# Shaping a nanobody against a Rho-binding antiterminator

The binder covers a surface of strands and adjoining loops on the Rho-binding antiterminator from Marinobacter. All structures and outcomes here are computed predictions, untested by experiment.

Target sequence, possibly a single domain: MTNHYQPVGCAVQRILSGYQQSGQLIELVYRDEAGQVQTIHEVVRDLFSRAGEDFMLTGRGKLVRLDHLLLVNGVPLEAT

Starting nanobody: QVQLVESGGGVVQPGRSLRLSCAASGFIPGVLLLGWYRQAPGKQRELVASITVSTGTTNYADSVKGRFTISRDNSKNTMYLQMNSLKPEDTAVYYCATVSLIGGRLKFYWGQGTQVTVSS

Backbone model:
């Protein structure tokens, strides 16, 4: 598992922005900073960039770097 | 041994309907998602519709919203894609897929594909 950031595509950013605007609860599957896969059902509270990396803040306060996302509300982000 | 088998593809005129089926056999641990993907010649495979195992939440590509419906029948271990108001741009090989979390990574299981051709 690499810590090097890989920018996510515009389509992924648009999907997340849409969920932020709607405020709906969504299923998120991601790899946390300890390398463990987490499955949560939360809203997208904020999307921001810091030092060239893109992040999501969830409704319950989880901070997720976008390149660590595996699946967003039924949309896999790695197609293999 | 896991196998996914699609059926229901064919050649149809624009505006017509088709219903695709996907029968699964074998045990697949940790399934998170069932879905339909399609790949047209010269294009990347794209997600058409999905349904989450945990909550039954559906997702559709923008190009098919309002025309396509994903559903499942757990008693038959079968997933369906109802395709209404078909357009020539829907022409593609359609694949059913399941997505599992195994060993901390997503694992895709794919069917062989079924051709859908929409032409006058």

Numbering runs sequentially along each chain, not by an antibody scheme. Every edit is made in the binder, starting from the best design so far, the incumbent.

## Around the target's last strand and tail

Problem: Ser50 hydrogen-bonds to the backbone of target Gly74, and Arg105 grazes target Arg31. Do Ser50 to Tyr and Arg105 to Tyr hurt binding?

Solution: Yes, predicted binding suffers badly, and no reliable pose emerges. Tyrosine may be too large for serine's place against the target backbone.

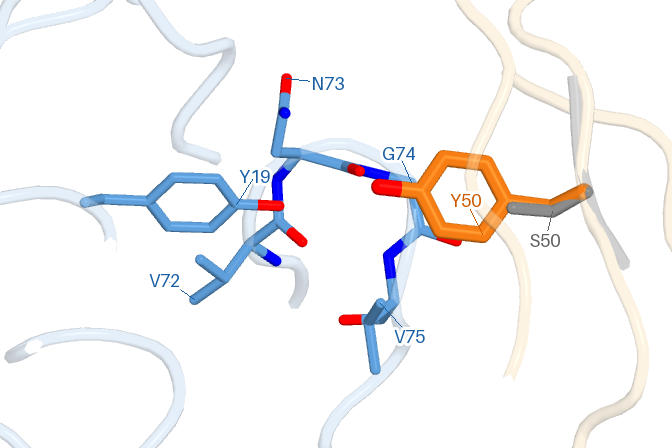
Ser50 (gray) to Tyr (orange), overlaid on the incumbent's pose, with target Tyr19, Gly74 and Val75 (blue). Dashes in these pictures mark polar contacts in a single prediction; the text counts only contacts that most of the models share.

Problem: Val99 brushes target Pro76, and Leu106 rests on target Leu70. Do Val99 to Ile and Leu106 to Asp bring stronger binding than the incumbent's?

Solution: No, modelled binding weakens sharply, leaving no credible complex. Burying a carboxylate against leucine is a likely cost.

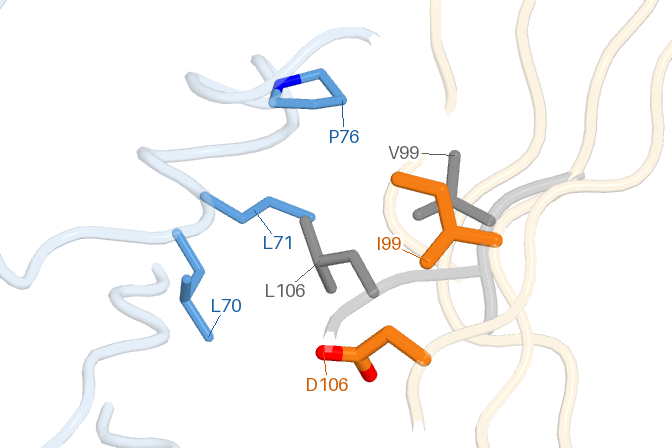
Leu106 to Asp and Val99 to Ile, overlaid beside target Leu70, Leu71 and Pro76.

Problem: Leu33 nestles against target Leu71, Gly74 and Pro76, and Leu106 against target Leu70. Would a mutant with Leu33 to Tyr and Leu106 to Val outcompete the incumbent?

Solution: No, it is expected to lose heavily, and its placement is uncertain. Tyrosine may crowd the target loop while valine falls short of its partner.

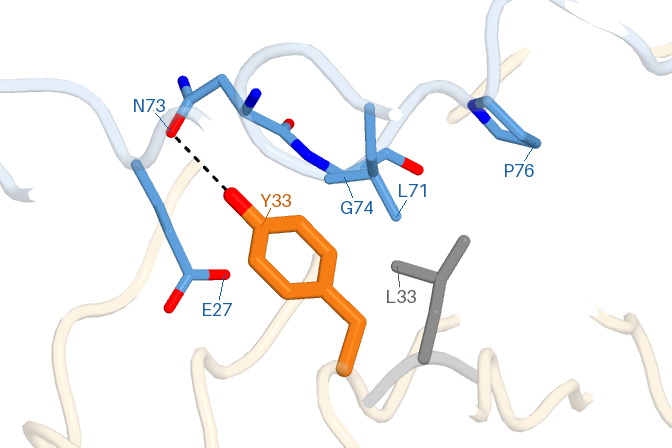
Leu33 to Tyr, with target Leu71, Gly74 and Pro76.

Problem: Thr55 skims target His41, while Phe108 lies along target Pro76, Glu78, Ala79 and Thr80. How do Thr55 to Ser and Phe108 to Met affect the bound state?

Solution: The computed bound state is greatly destabilised, with no dependable pose. Flexible methionine may support the target's tail less well than a flat ring.

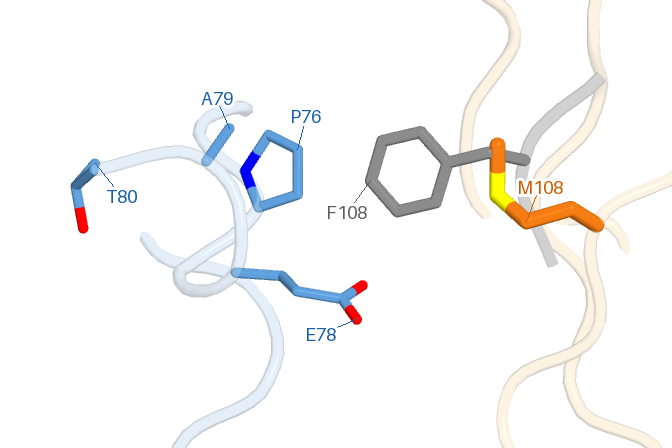
Phe108 to Met, with target Pro76, Glu78, Ala79 and Thr80.

Problem: Arg105 grazes target Arg31, and Phe108 lines that tail. Is binding preserved, improved or reduced following Arg105 to Tyr and Phe108 to Leu?

Solution: Reduced, in the prediction. Tyr105 finds no lasting partner, and Leu108 keeps only target Ala79, again suggesting that a ring fits better.

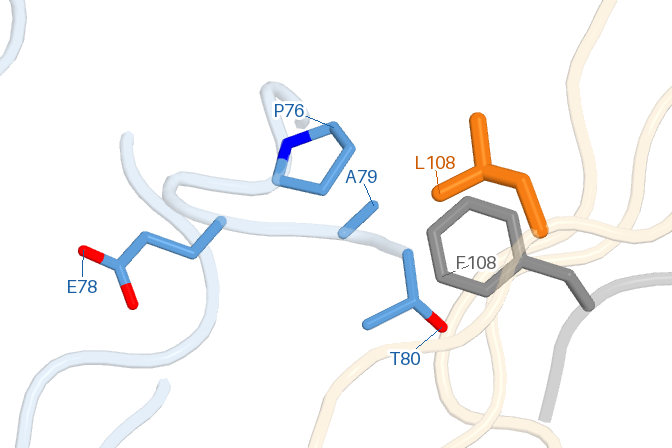
Phe108 to Leu, with target Pro76, Glu78, Ala79 and Thr80.

Problem: Leu33 contacts target Leu71, Gly74 and Pro76, and Leu101 meets target Val37. Do Leu33 to Arg and Leu101 to Lys hurt binding?

Solution: Yes, predicted binding falls steeply, without a convincing pose. Both edits put charge against nonpolar surface, which probably cannot repay the loss of water.

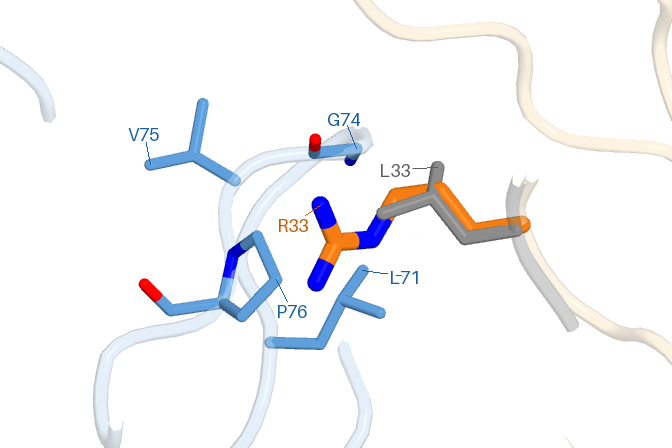
Leu33 to Arg, overlaid beside target Leu71, Gly74 and Pro76.

Problem: Ser54 hydrogen-bonds to target Glu27, and Phe108 lines the target's tail. Do Ser54 to Ala and Phe108 to Tyr strengthen binding?

Solution: No, computed binding roughly matches the incumbent, which stays. Ala54 loses the bond, while Tyr108 touches target Thr80 and hydrogen-bonds to the backbone of target Glu78. Loss and gain may cancel.

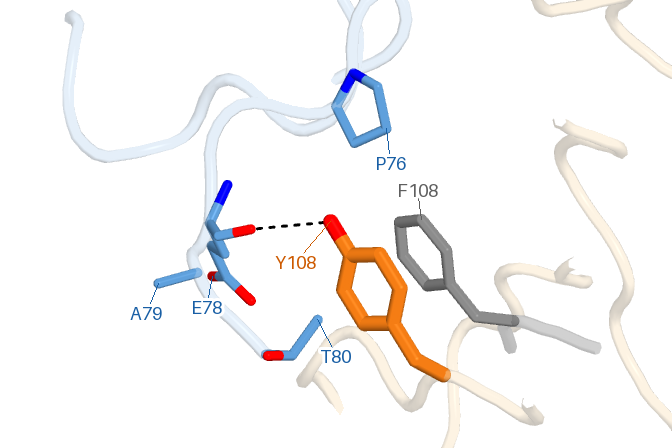
Phe108 to Tyr, with target Glu78 and Thr80.

Problem: Leu101 sits on target Val37, and Phe108 on the tail. Would a mutant with Leu101 to Glu and Phe108 to Tyr outcompete the incumbent?

Solution: Yes, it is predicted to, and both edits carry forward. Glu101 contacts target Val37 and Leu70, presumably through its methylene groups. Tyr108 lies against target Pro76 and Glu78, hydrogen-bonding to the latter. These contacts may help, but bonds from the binder's CDR2 loop also rearrange, and neither edit earns sole credit.

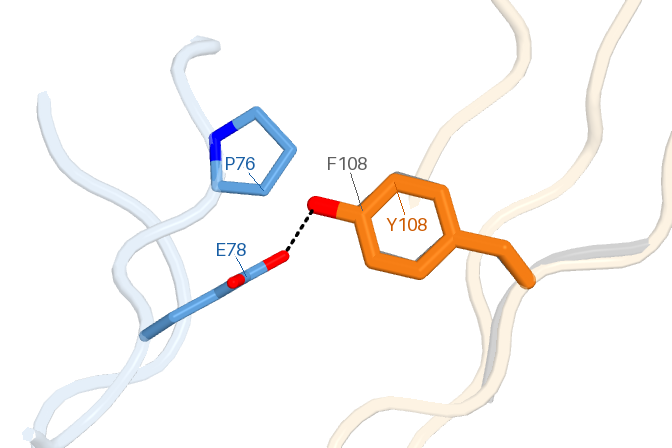
Phe108 to Tyr, with target Pro76 and Glu78.

## The target's strands and neighbouring loop

Problem: Ser54 now hydrogen-bonds to target Thr39, and Arg105 brushes target Gln6. What do Ser54 to Asn and Arg105 to Leu do to the bound state?

Solution: The modelled complex is destabilised. Asn54 keeps the bond, and Leu105 makes no steady contact. Binder Thr52 loses its hold on target Glu27, which may explain the decline.

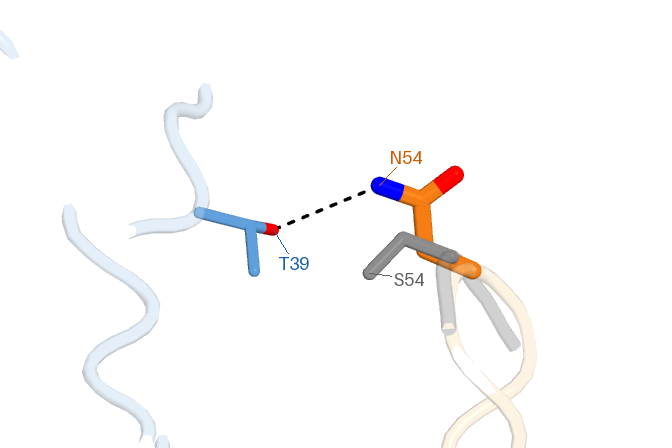
Ser54 to Asn, with target Thr39.

Problem: Leu33 meets target Leu71, Gly74 and Pro76, and Val99 now leans on that proline. Is binding preserved, improved or reduced following Leu33 to Asp and Val99 to Ile?

Solution: Greatly reduced, by prediction, with no trustworthy pose. Aspartate seems ill suited to this nonpolar patch, though Ile99, never tried alone, may contribute.

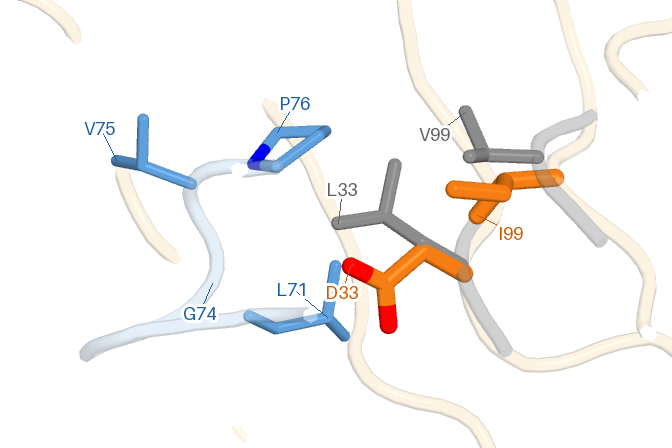
Leu33 to Asp and Val99 to Ile, overlaid beside target Leu71, Gly74 and Pro76.

Problem: Thr55 and Thr57 both hydrogen-bond to target Glu27. Do Thr55 to Tyr and Thr57 to Ile hurt binding?

Solution: No, they help predicted binding, and both join the incumbent. Tyr55 spreads across target Glu27, Thr39, Ile40 and His41, bonding to the glutamate through its own backbone. Ile57 rests on target Asn73. Broader packing plausibly outweighs the lost threonine bonds.

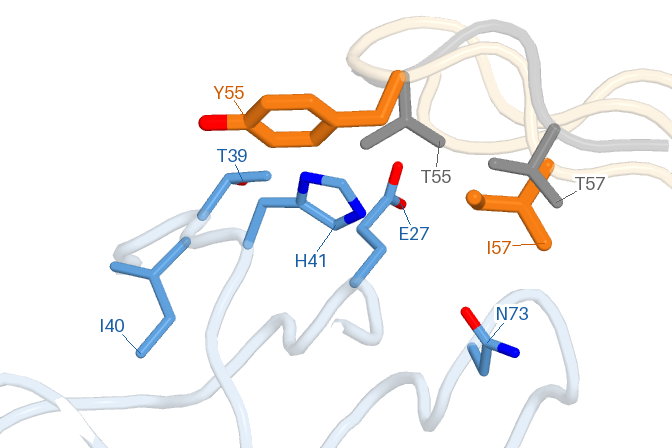
Thr55 to Tyr and Thr57 to Ile, with target Glu27, Thr39, Ile40, His41 and Asn73.

Problem: Leu33 covers target Gly74 and Pro76, and Ile57 touches target Asn73. Do Leu33 to Pro and Ile57 to Leu bring stronger binding?

Solution: No, computed binding is far weaker, and the pose is unresolved. Proline lacks a backbone hydrogen-bond donor and may distort the binder's CDR1 loop.

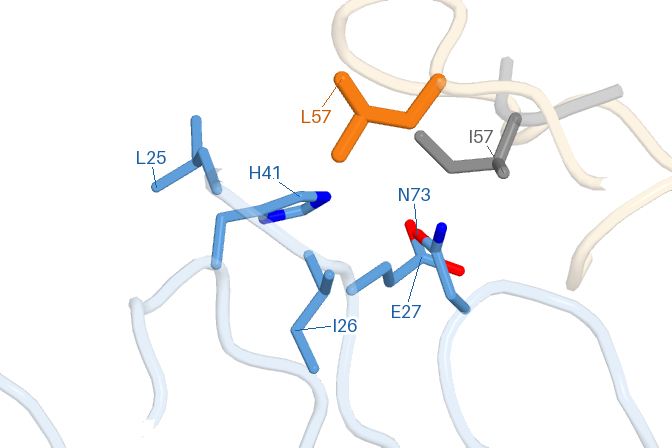
Ile57 to Leu, with target Glu27, His41 and Asn73.

Problem: Tyr55 spans target Glu27 and Thr39 through His41, while Ile57 meets target Asn73. Would a mutant with Tyr55 to Asn and Ile57 to His outcompete the incumbent?

Solution: No, it is expected to lose. The binder docks differently, with Asn55 just reaching target Phe48 and His57 grazing target Asp46. These polar replacements probably offer too little packing to hold the earlier pose.

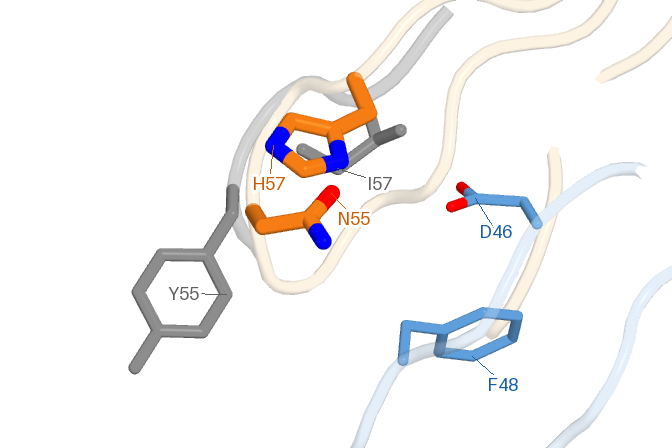
Tyr55 to Asn and Ile57 to His, with target Asp46 and Phe48.

Problem: Leu33 touches target Gly74 and Pro76, and Tyr55 spans the strands around target Thr39. How do Leu33 to Ile and Tyr55 to Leu affect the bound state?

Solution: It is destabilised in the model. Ile33 keeps both contacts and adds target Leu71, whereas Leu55 retains only target His41, so the missing ring is the likelier cause.

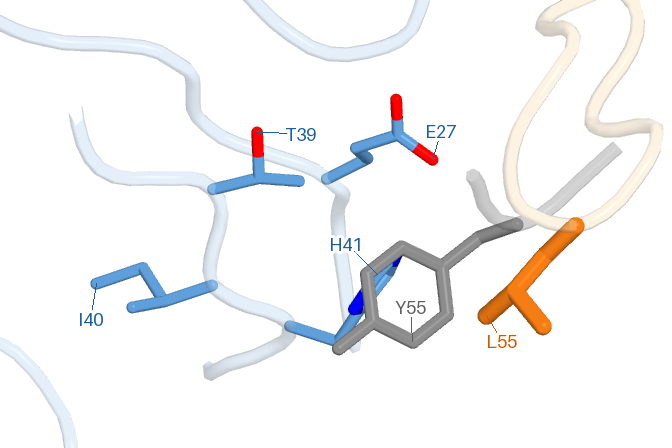
Tyr55 to Leu, with target Glu27, Thr39, Ile40 and His41.

Problem: Thr52 and Tyr55 both touch and hydrogen-bond to target Glu27. Is binding preserved, improved or reduced following Thr52 to Asn and Tyr55 to His?

Solution: Predicted binding is much reduced. In a different pose, Asn52 bonds to target Asp46 and leans on target Phe48, which His55 scarcely reaches. These contacts appear to be poor substitutes for the original grip.

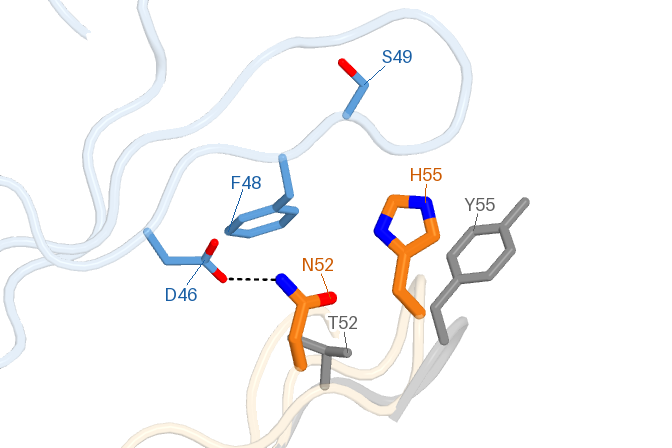
Tyr55 to His and Thr52 to Asn, with target Asp46, Phe48 and Ser49.

## Around target Arg31 and Glu27

Problem: Gly104 hydrogen-bonds through its backbone to target Arg31, and Leu106 contacts target Leu70 and Pro76. Do Gly104 to Gln and Leu106 to Trp hurt binding?

Solution: Yes, modelled binding suffers. Trp106 adds contact with target Leu71 and a bond to the backbone of target Leu77, but Gln104 loses the arginine bond. Glycine may permit a backbone shape worth more than the added contacts.

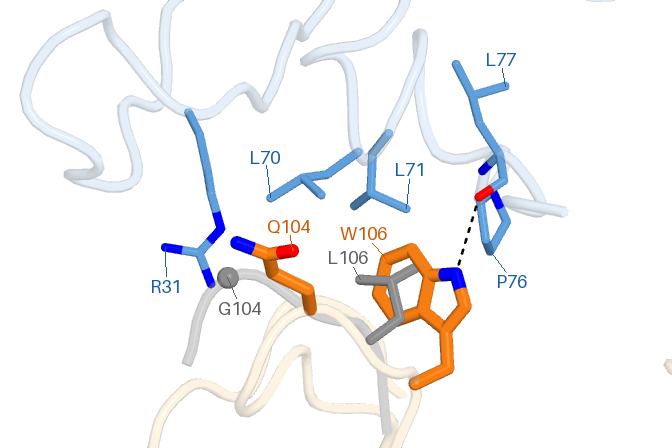
Leu106 to Trp and Gly104 to Gln, with target Arg31, Leu70, Pro76 and Leu77.

Problem: Thr52 and Tyr55 hold target Glu27. Do Thr52 to Arg and Tyr55 to Leu bring stronger binding than the incumbent's?

Solution: No, predicted binding weakens greatly. Arg52 forms a salt bridge with target Glu27, but the pose shifts, Leu55 only skims target Glu27 and His41, and binder Ile57 leaves target Asn73. The charge pair apparently cannot replace the lost packing.

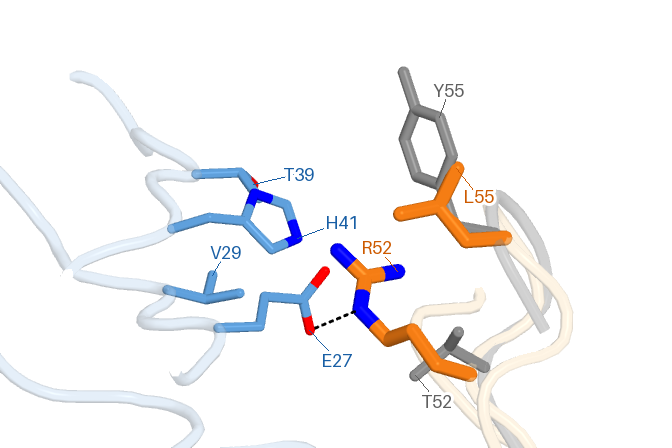
Tyr55 to Leu and Thr52 to Arg, with target Glu27, Val29, Thr39 and His41.

## The whole interface

The best design carries Thr55 to Tyr, Thr57 to Ile, Leu101 to Glu and Phe108 to Tyr. Its interface is confidently modelled, and it is predicted to bind far better than the start.

Final sequence: QVQLVESGGGVVQPGRSLRLSCAASGFIPGVLLLGWYRQAPGKQRELVASITVSYGITNYADSVKGRFTISRDNSKNTMYLQMNSLKPEDTAVYYCATVSEIGGRLKYYWGQGTQVTVSS

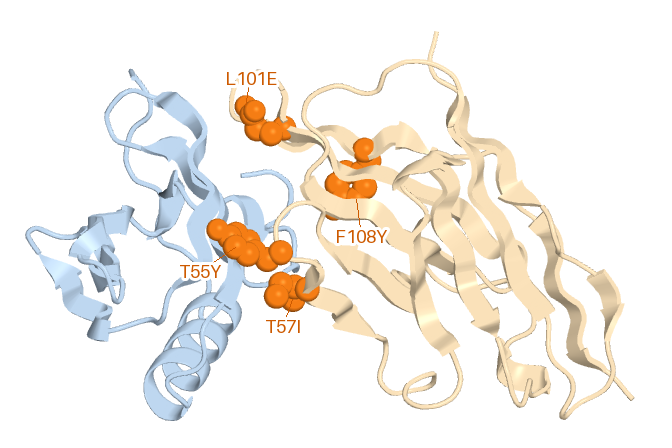
The final complex, with the target pale blue, the binder pale orange and changed side chains as orange spheres.

The predictions favor tyrosine at binder position 55 across the target's strands, flanked by Thr52 bonding to target Glu27 and Ile57 against target Asn73. They favor aliphatic side chains at 33, over target Gly74 and Pro76, and at 106, on target Leu70 and Pro76, with Gly104 offering its backbone to target Arg31. Glu101, on target Val37, and Tyr108 are favored as a pair, although Tyr108 is not among the final design's main contacts.

Because edits come in pairs, lessons about single positions remain inferences. The predictions argue against charge or proline at 33, aspartate at 106, bulky rings at 33 or 50, and replacing Tyr55 or the ring at 108. An extra salt bridge or a larger side chain does not appear worthwhile when existing contacts are given up alongside it.